# Side-chain edits in a minibinder for a BTB domain-containing protein

The target, from a BTB domain-containing protein of Pentapetalae: MVAFKDQIHTDIKLKPNNGPCISAHRSLLAARSEIFKNILSSDNFKAPPTDTDTITLSELSTEELKSLLAFLYTGDLPADKFKNHVYALCAAADKYEIPYLQESCERYMLNSLNASNALDILDLSNLYSKKKLKETTLNFIVRNMKSIVSSQKYEEFASSNPNLCVEVSRAFVESIF

The starting minibinder, 67 residues long: QYHLFANEEDEEGDDTGEAGRRRRIKREIFRLALRIIRVMADKTRAAAVAELNELPKQIVEKLDMLQ

The predicted pose of the binder on its target:
Amino acid sequence: MVAFKDQIHTDIKLKPNNGPCISAHRSLLAARSEIFKNILSSDNFKAPPTDTDTITLSELSTEELKSLLAFLYTGDLPADKFKNHVYALCAAADKYEIPYLQESCERYMLNSLNASNALDILDLSNLYSKKKLKETTLNFIVRNMKSIVSSQKYEEFASSNPNLCVEVSRAFVESIF
Amino acid sequence: QYHLFANEEDEEGDDTGEAGRRRRIKREIFRLALRIIRVMADKTRAAAVAELNELPKQIVEKLDMLQ
């Protein structure tokens, strides 16, 4: 932890989409992520580390990358940072195969599930194939269908993700028969 | 929480009174549900998106009438 805060003995740079690179440690990235392990074992990174070795993370903003690194180094993240970045962290956890972050994101979404975020959580659970989260969220939506279908979020959801809206409608119909 | 056809006891065979009212509402819910199923089968158009938005709202409204 001290080595990251003070940038001691860093050996890789991570480039976010909207700011300067952030230096990190290959050993931590490879230990926490199978995908980073494979990248760092590739021909581009096989030789002794150089100051110019860079992995571009174009899907992450600087603040999102800081939150990802804080999680990777400490195993935790303050609730306000998690709340602000859970969707980006969930995407990164899936893309880079970071099991503990995958579990933490899923636990956060289950614990924060409510009528105002249920459709967003359903979209994410479907996109990242989180079957237990998807089933739990779908059941929540059906149990709260009156409030959810009256919302503007539902109208936007029906337009933006009609296939998943079919799944909601099917579950609702099944719940009444 | 809407198990409309489990343990059905209010079917009478005539359409008058409260039992008749409930039976007519249940028929409407069934018809709306069938229409959702047909939208799922015919799944390509902007009209299908509009029905996916509207039909669940109409079913919720009818279910409220049975409360």

The site is a mostly helical surface between target residues V142 and F177. It includes the nonpolar M145, V149, P162, V166, F172, V173, I176 and F177, interspersed with polar groups from K146, Y154 and S169. The binder meets it with an N-terminal loop and two helices.

All structures here are models, and the effects on binding are estimates that no experiment has tested. Each candidate is made from the best design so far, called the template, and compared with it.

## 1. P56→W

Problem. Would P56→W, in helix 2, hurt the binder's grip on the target?

Solution. Yes, it is predicted to weaken binding. The binder's P56 rests against target F172, whereas the tryptophan candidate has no reliable bound arrangement. An aromatic partner for F172 looks reasonable, but the large indole probably needs more room than this position offers. The starting design remains the template.

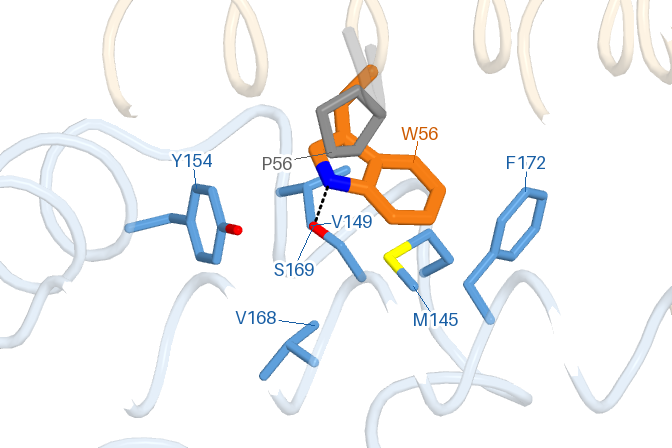
P56→W, with the old side chain in gray, the new one in orange, and target residues including M145, Y154 and F172 in blue. In every panel, a dashed line is a polar contact in that particular model; the text goes by what most predictions agree on, which may be fewer bonds.

## 2. L52→Y

Problem. Does L52→Y, in helix 2, make this a better binder?

Solution. No, the prediction is a worse one. L52 lies against target P162, C165 and V166, and its backbone hydrogen-bonds to target Y154. With tyrosine, the binder's placement becomes uncertain. A long, rigid ring ending in a hydroxyl may fit this nonpolar patch less well than leucine does.

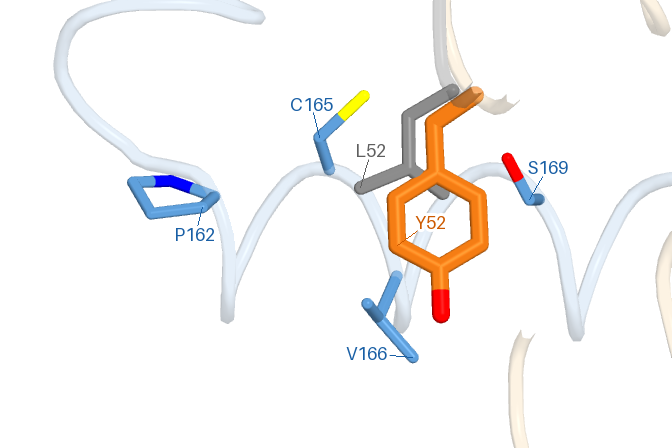
L52→Y beside target P162, C165, V166 and S169.

## 3. Q1→E

Problem. Does Q1→E, at the binder's N-terminus, strengthen or weaken the complex?

Solution. It does neither to any clear degree in the model. Glutamine only grazes target R143, and glutamate only grazes target S175. No salt bridge to R143 appears, and this loop end seems too loosely engaged for the added charge to matter. The template keeps Q1.

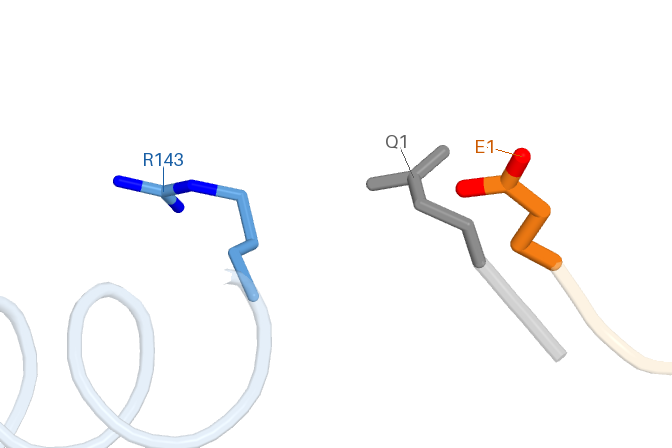
Q1→E shown with target R143.

## 4. K57→W

Problem. Does K57→W, in helix 2, bring about stronger binding than the template's?

Solution. No, computed binding weakens. K57 leans on target V149, a contact that lysine's hydrocarbon stem can make while its charged tip stays in water. The tryptophan candidate cannot be placed with confidence, which suggests that a broad ring is a poor substitute for that flexible chain.

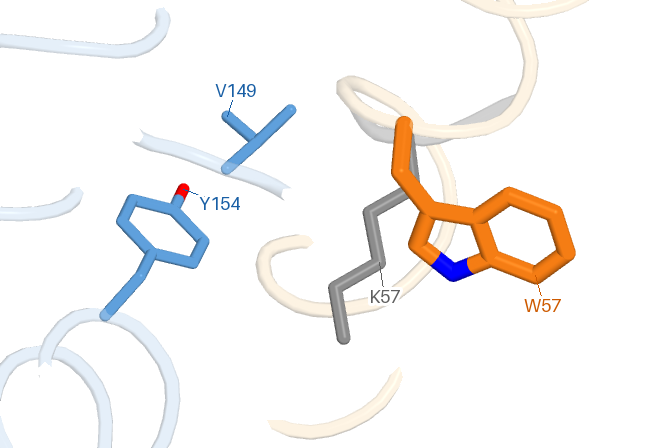
K57→W near target V149 and Y154.

## 5. L52→R

Problem. Does L52→R improve complementarity between helix 2 and the target?

Solution. No, binding is expected to worsen. Leucine's packing against target P162, C165 and V166 gives way to a poorly defined complex. Arginine is longer and charged, and these neighbors offer little to repay the cost of stripping water from it, which is a likely reason.

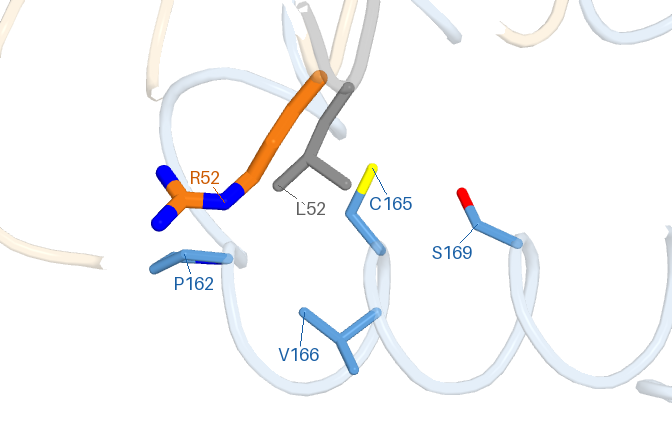
L52→R with target P162, C165, V166 and S169.

## 6. I29→F

Problem. Would I29→F, in helix 1, loosen the binder's hold on the target?

Solution. Yes, the modeled hold is weaker. I29 meets target I176, one branched hydrocarbon against another, and no dependable binding mode emerges with phenylalanine. Both side chains are hydrophobic, so size or shape is the more plausible difficulty.

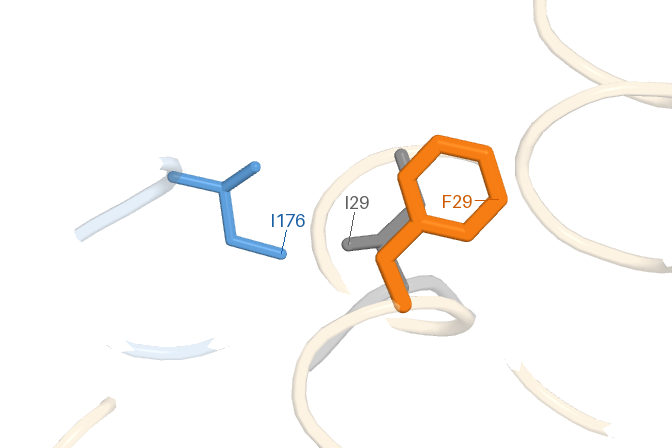
I29→F laid onto the template's pose, beside target I176.

## 7. I29→A

Problem. Does I29→A, at the same helix 1 position, make a better binder?

Solution. No, it is predicted to make a worse one. The complex is too uncertain for its contacts to be read, but alanine's methyl group probably cannot reach target I176 as isoleucine does. With both a larger and a smaller residue faring worse, the position appears to favor intermediate bulk.

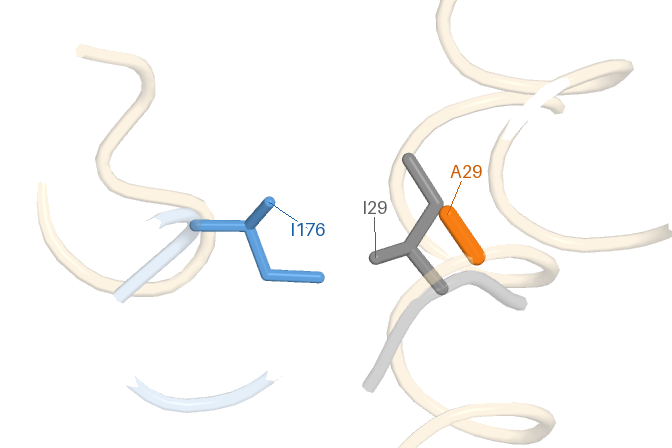
I29→A opposite target I176.

## 8. V60→E

Problem. Does V60→E, in helix 2, strengthen or weaken the complex?

Solution. It weakens the computed complex. V60 sits among target M145, K146 and F172, while the glutamate candidate finds no convincing position. A salt bridge to K146 is conceivable, but the binder's D64 already supplies one, and a carboxylate between methionine and phenylalanine is likely to be costly.

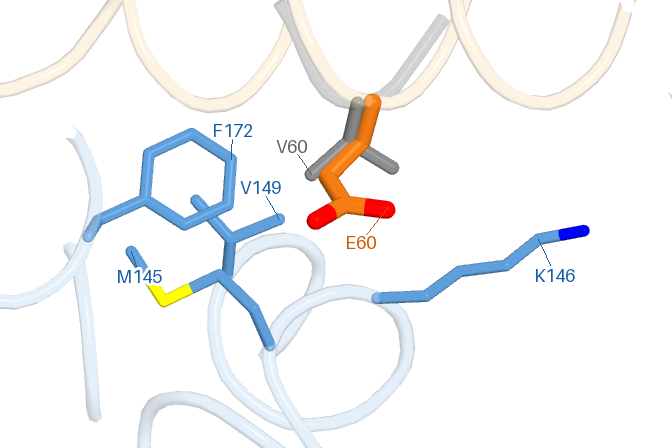
V60→E among target M145, K146, V149 and F172.

## 9. K57→Y

Problem. Does K57→Y, in helix 2, give stronger binding than the template has?

Solution. No, predicted binding falls. Lysine contacts target V149, but the tyrosine candidate yields no trustworthy interface for comparison. Tyrosine is smaller than tryptophan and carries a hydroxyl, yet it also does worse than lysine. Ring rigidity or the lost positive charge could account for both results.

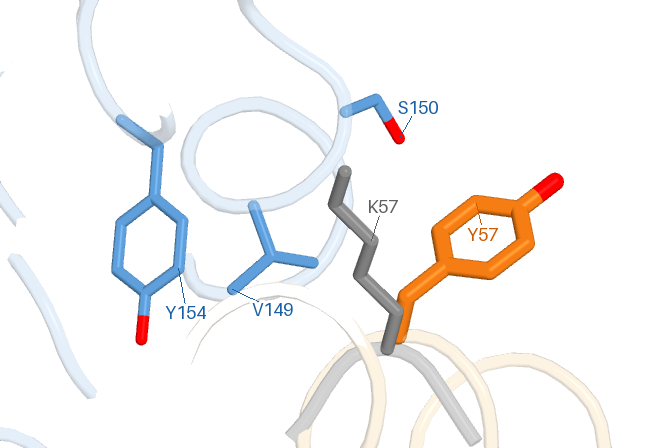
K57→Y near target V149, S150 and Y154.

## 10. L63→K

Problem. Does L63→K, near the end of helix 2, improve complementarity at the interface?

Solution. No, binding worsens in the model. L63 joins the binder's I59 and V60 in covering target F172, and with lysine the docking is unresolved. Leucine's branched, nonpolar end presumably shields the ring better than a slender chain whose tip needs water.

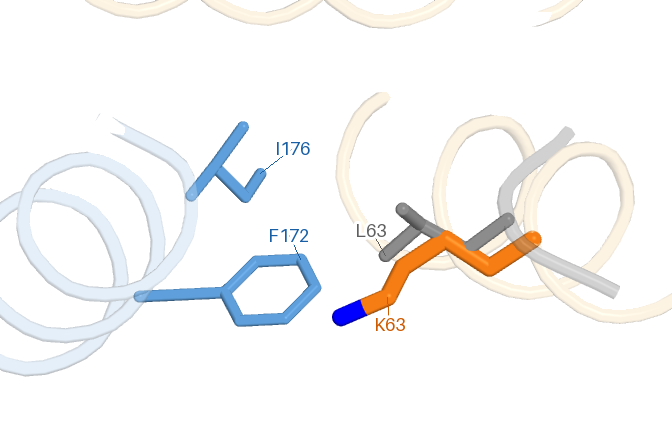
L63→K beside target F172 and I176.

## 11. P56→Q

Problem. Would P56→Q, in helix 2, hurt the binder's grip?

Solution. No, it is predicted to improve it, and this candidate becomes the template. Proline reaches only target F172. Glutamine keeps that contact, extends to target M145 and V149, and hydrogen-bonds to target Y154 and S169. Its hydrocarbon stem and amide tip seem to match this mixed surface, and replacing proline may also steady the helix.

Elsewhere, the binder's Y2 and H3 gain backbone hydrogen bonds with target S175. Binder A33 parts from target V173, binder V49 parts from target S159, and the backbone of binder L52 gives up its bond to Y154.

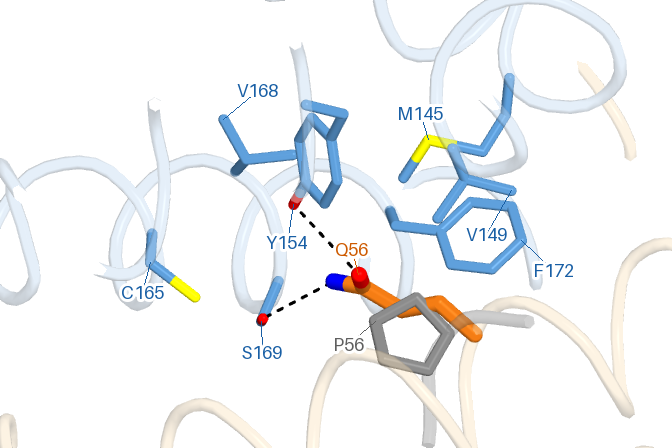
P56→Q among target M145, V149, Y154, S169 and F172.

## 12. Q56→F

Problem. Does Q56→F turn the new template into a better binder?

Solution. No, it is expected to be a worse one, so Q56 stays. Phenylalanine touches target M145, V149, Y154, S169 and F172, but cannot make glutamine's hydrogen bonds. Binder R45 also loses contact with target V166, and binder L52 with target C165. Filling this space is apparently less useful than satisfying its polar groups.

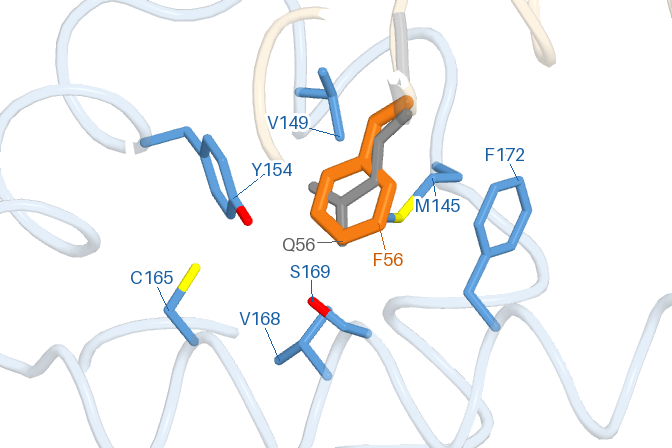
Q56→F with target M145, V149, Y154, S169 and F172.

## 13. F5→M

Problem. Does F5→M, in the N-terminal loop, strengthen or weaken the complex?

Solution. It strengthens the modeled complex greatly, and M5 joins Q56 in the template. F5 contacts target I176 and F177, while methionine retains only F177. In binder helix 1, however, A33 now meets I176 and L34 meets F177. Binder H3 loses a backbone hydrogen bond with I176, and binder D64 loses its packing against target K146.

Flexible methionine may let the target's end settle against helix 1, although these exchanges do not fully explain so large a gain.

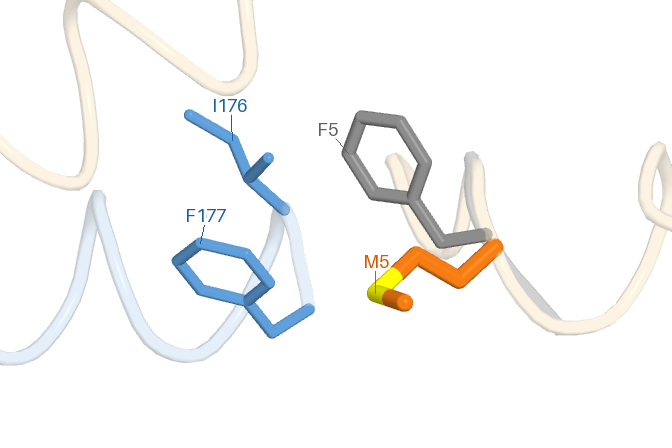
F5→M beside target I176 and F177.

## 14. N53→L

Problem. Does N53→L, in helix 2, bring about stronger binding than the template's?

Solution. No, computed binding weakens sharply. N53 merely brushes target V149, Y154, E155, A158 and C165, yet the leucine candidate has no credible bound structure. Such light contacts do not account for the size of the loss. The space may be narrow, or may require a polar group.

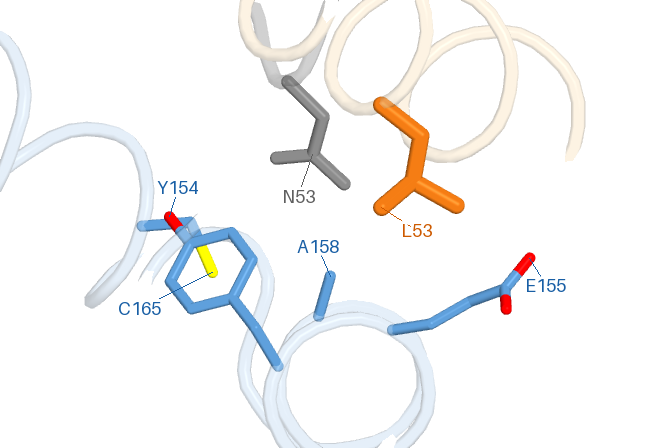
N53→L near target Y154, E155, A158 and C165.

## 15. L52→N

Problem. Does L52→N, in helix 2, improve the fit with the target?

Solution. No, binding is predicted to be far worse. In this template, L52 rests on target C165 and S169. Asparagine might seem a partner for the serine, but it leaves the binder without a well-defined position. Together with tyrosine and arginine, it points to a need for a medium-sized, nonpolar side chain.

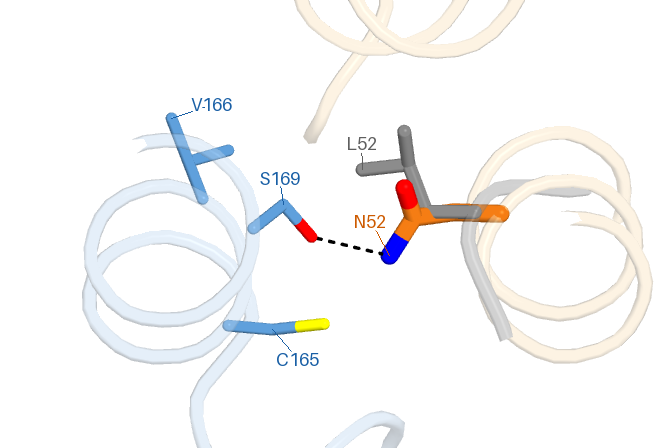
L52→N beside target C165, V166 and S169.

## 16. N53→Y

Problem. Would N53→Y, in helix 2, hurt the binder's hold on the target?

Solution. Yes, the expected hold is much weaker. Asparagine's faint contacts around target Y154 and A158 give way to an unreliable complex, with no evidence of useful ring stacking. Tyrosine offers a polar group that leucine lacks, so their shared difficulty may be bulk.

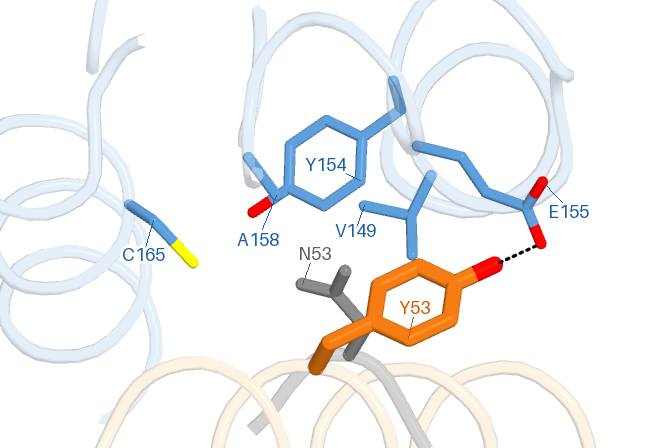
N53→Y among target V149, Y154, E155, A158 and C165.

## 17. R45→P

Problem. Does R45→P, early in helix 2, make this a better binder?

Solution. Yes, by prediction it does, and P45 enters the template. Arginine lies against target P162, N163 and V166 and hydrogen-bonds to N163. Proline keeps the packing without that bond. Binder A46 gains contact with target P162, binder L52 with V166, and binder Q56 with S169, though Q56 loses its hydrogen bond to target Y154.

Proline is often tolerated in a helix's first turn, where a backbone NH is not needed for helical bonding. Its compact, rigid ring may help seat the helix.

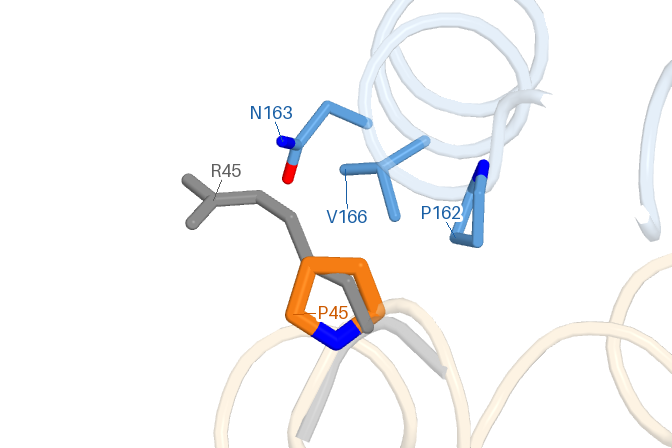
R45→P against target P162, N163 and V166.

## 18. V60→W

Problem. Does V60→W, in helix 2, strengthen or weaken the complex?

Solution. It weakens the predicted complex, so V60 stays. Valine contacts target M145, K146, V149 and F172. Tryptophan keeps M145 and K146 but loses V149 and F172, while binder L52 picks up target C165. The indole is probably too large for the recess that valine occupies.

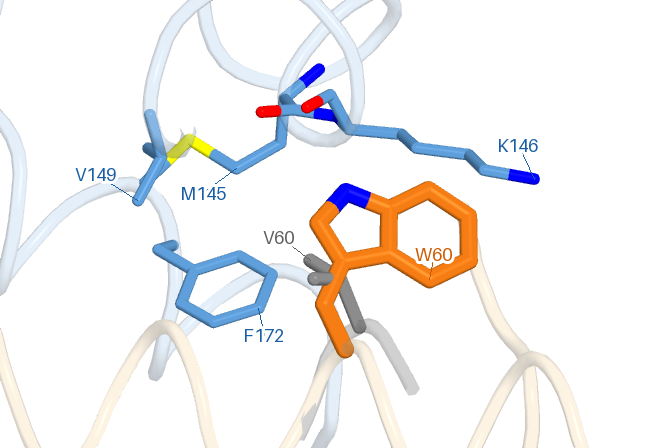
V60→W with target M145, K146, V149 and F172.

## What this target wants from a binder

The best design carries F5→M/R45→P/P56→Q and is predicted to bind far better than the start.

Its sequence: QYHLMANEEDEEGDDTGEAGRRRRIKREIFRLALRIIRVMADKTPAAAVAELNELQKQIVEKLDMLQ

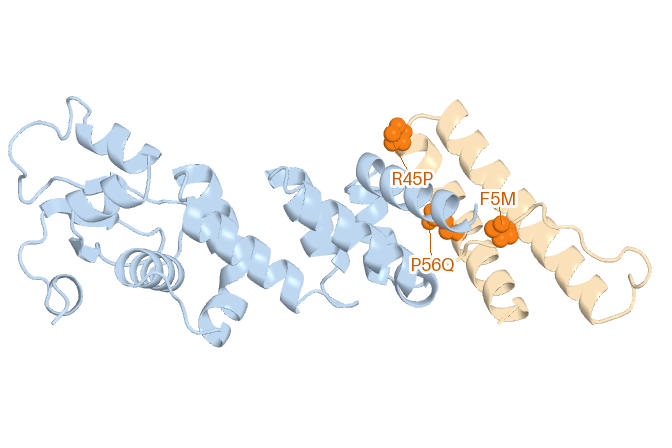
The whole final complex, with the target in pale blue, the binder in pale orange, and side chains that differ from the start as orange spheres.

The predictions favor closely fitted aliphatic side chains at the core of the interface. The binder's I29 meets target I176, its L52 meets target V166 and S169, and its I59, V60 and L63 cover target F172. Within this surface, they favor glutamine at binder position 56, where it both packs and hydrogen-bonds to target S169, and a small asparagine at 53, beside target Y154.

Around that core, the models prefer methionine at binder position 5, proline at 45 against target P162, and lysine at 57 over target V149. The binder's loop also forms backbone hydrogen bonds with target S175 and I176, and its D64 forms a salt bridge with target K146, though no candidate tests these directly. Position 1 accepts either glutamine or glutamate.

The predictions disfavor aromatic rings at binder positions 29, 52, 53, 56, 57 and 60, as well as the charges tried at 52, 60 and 63. They also argue against alanine at 29, asparagine at 52 and leucine at 53. Although the site is largely hydrophobic, matching its local shape and polarity appears to count for more than adding hydrophobic bulk.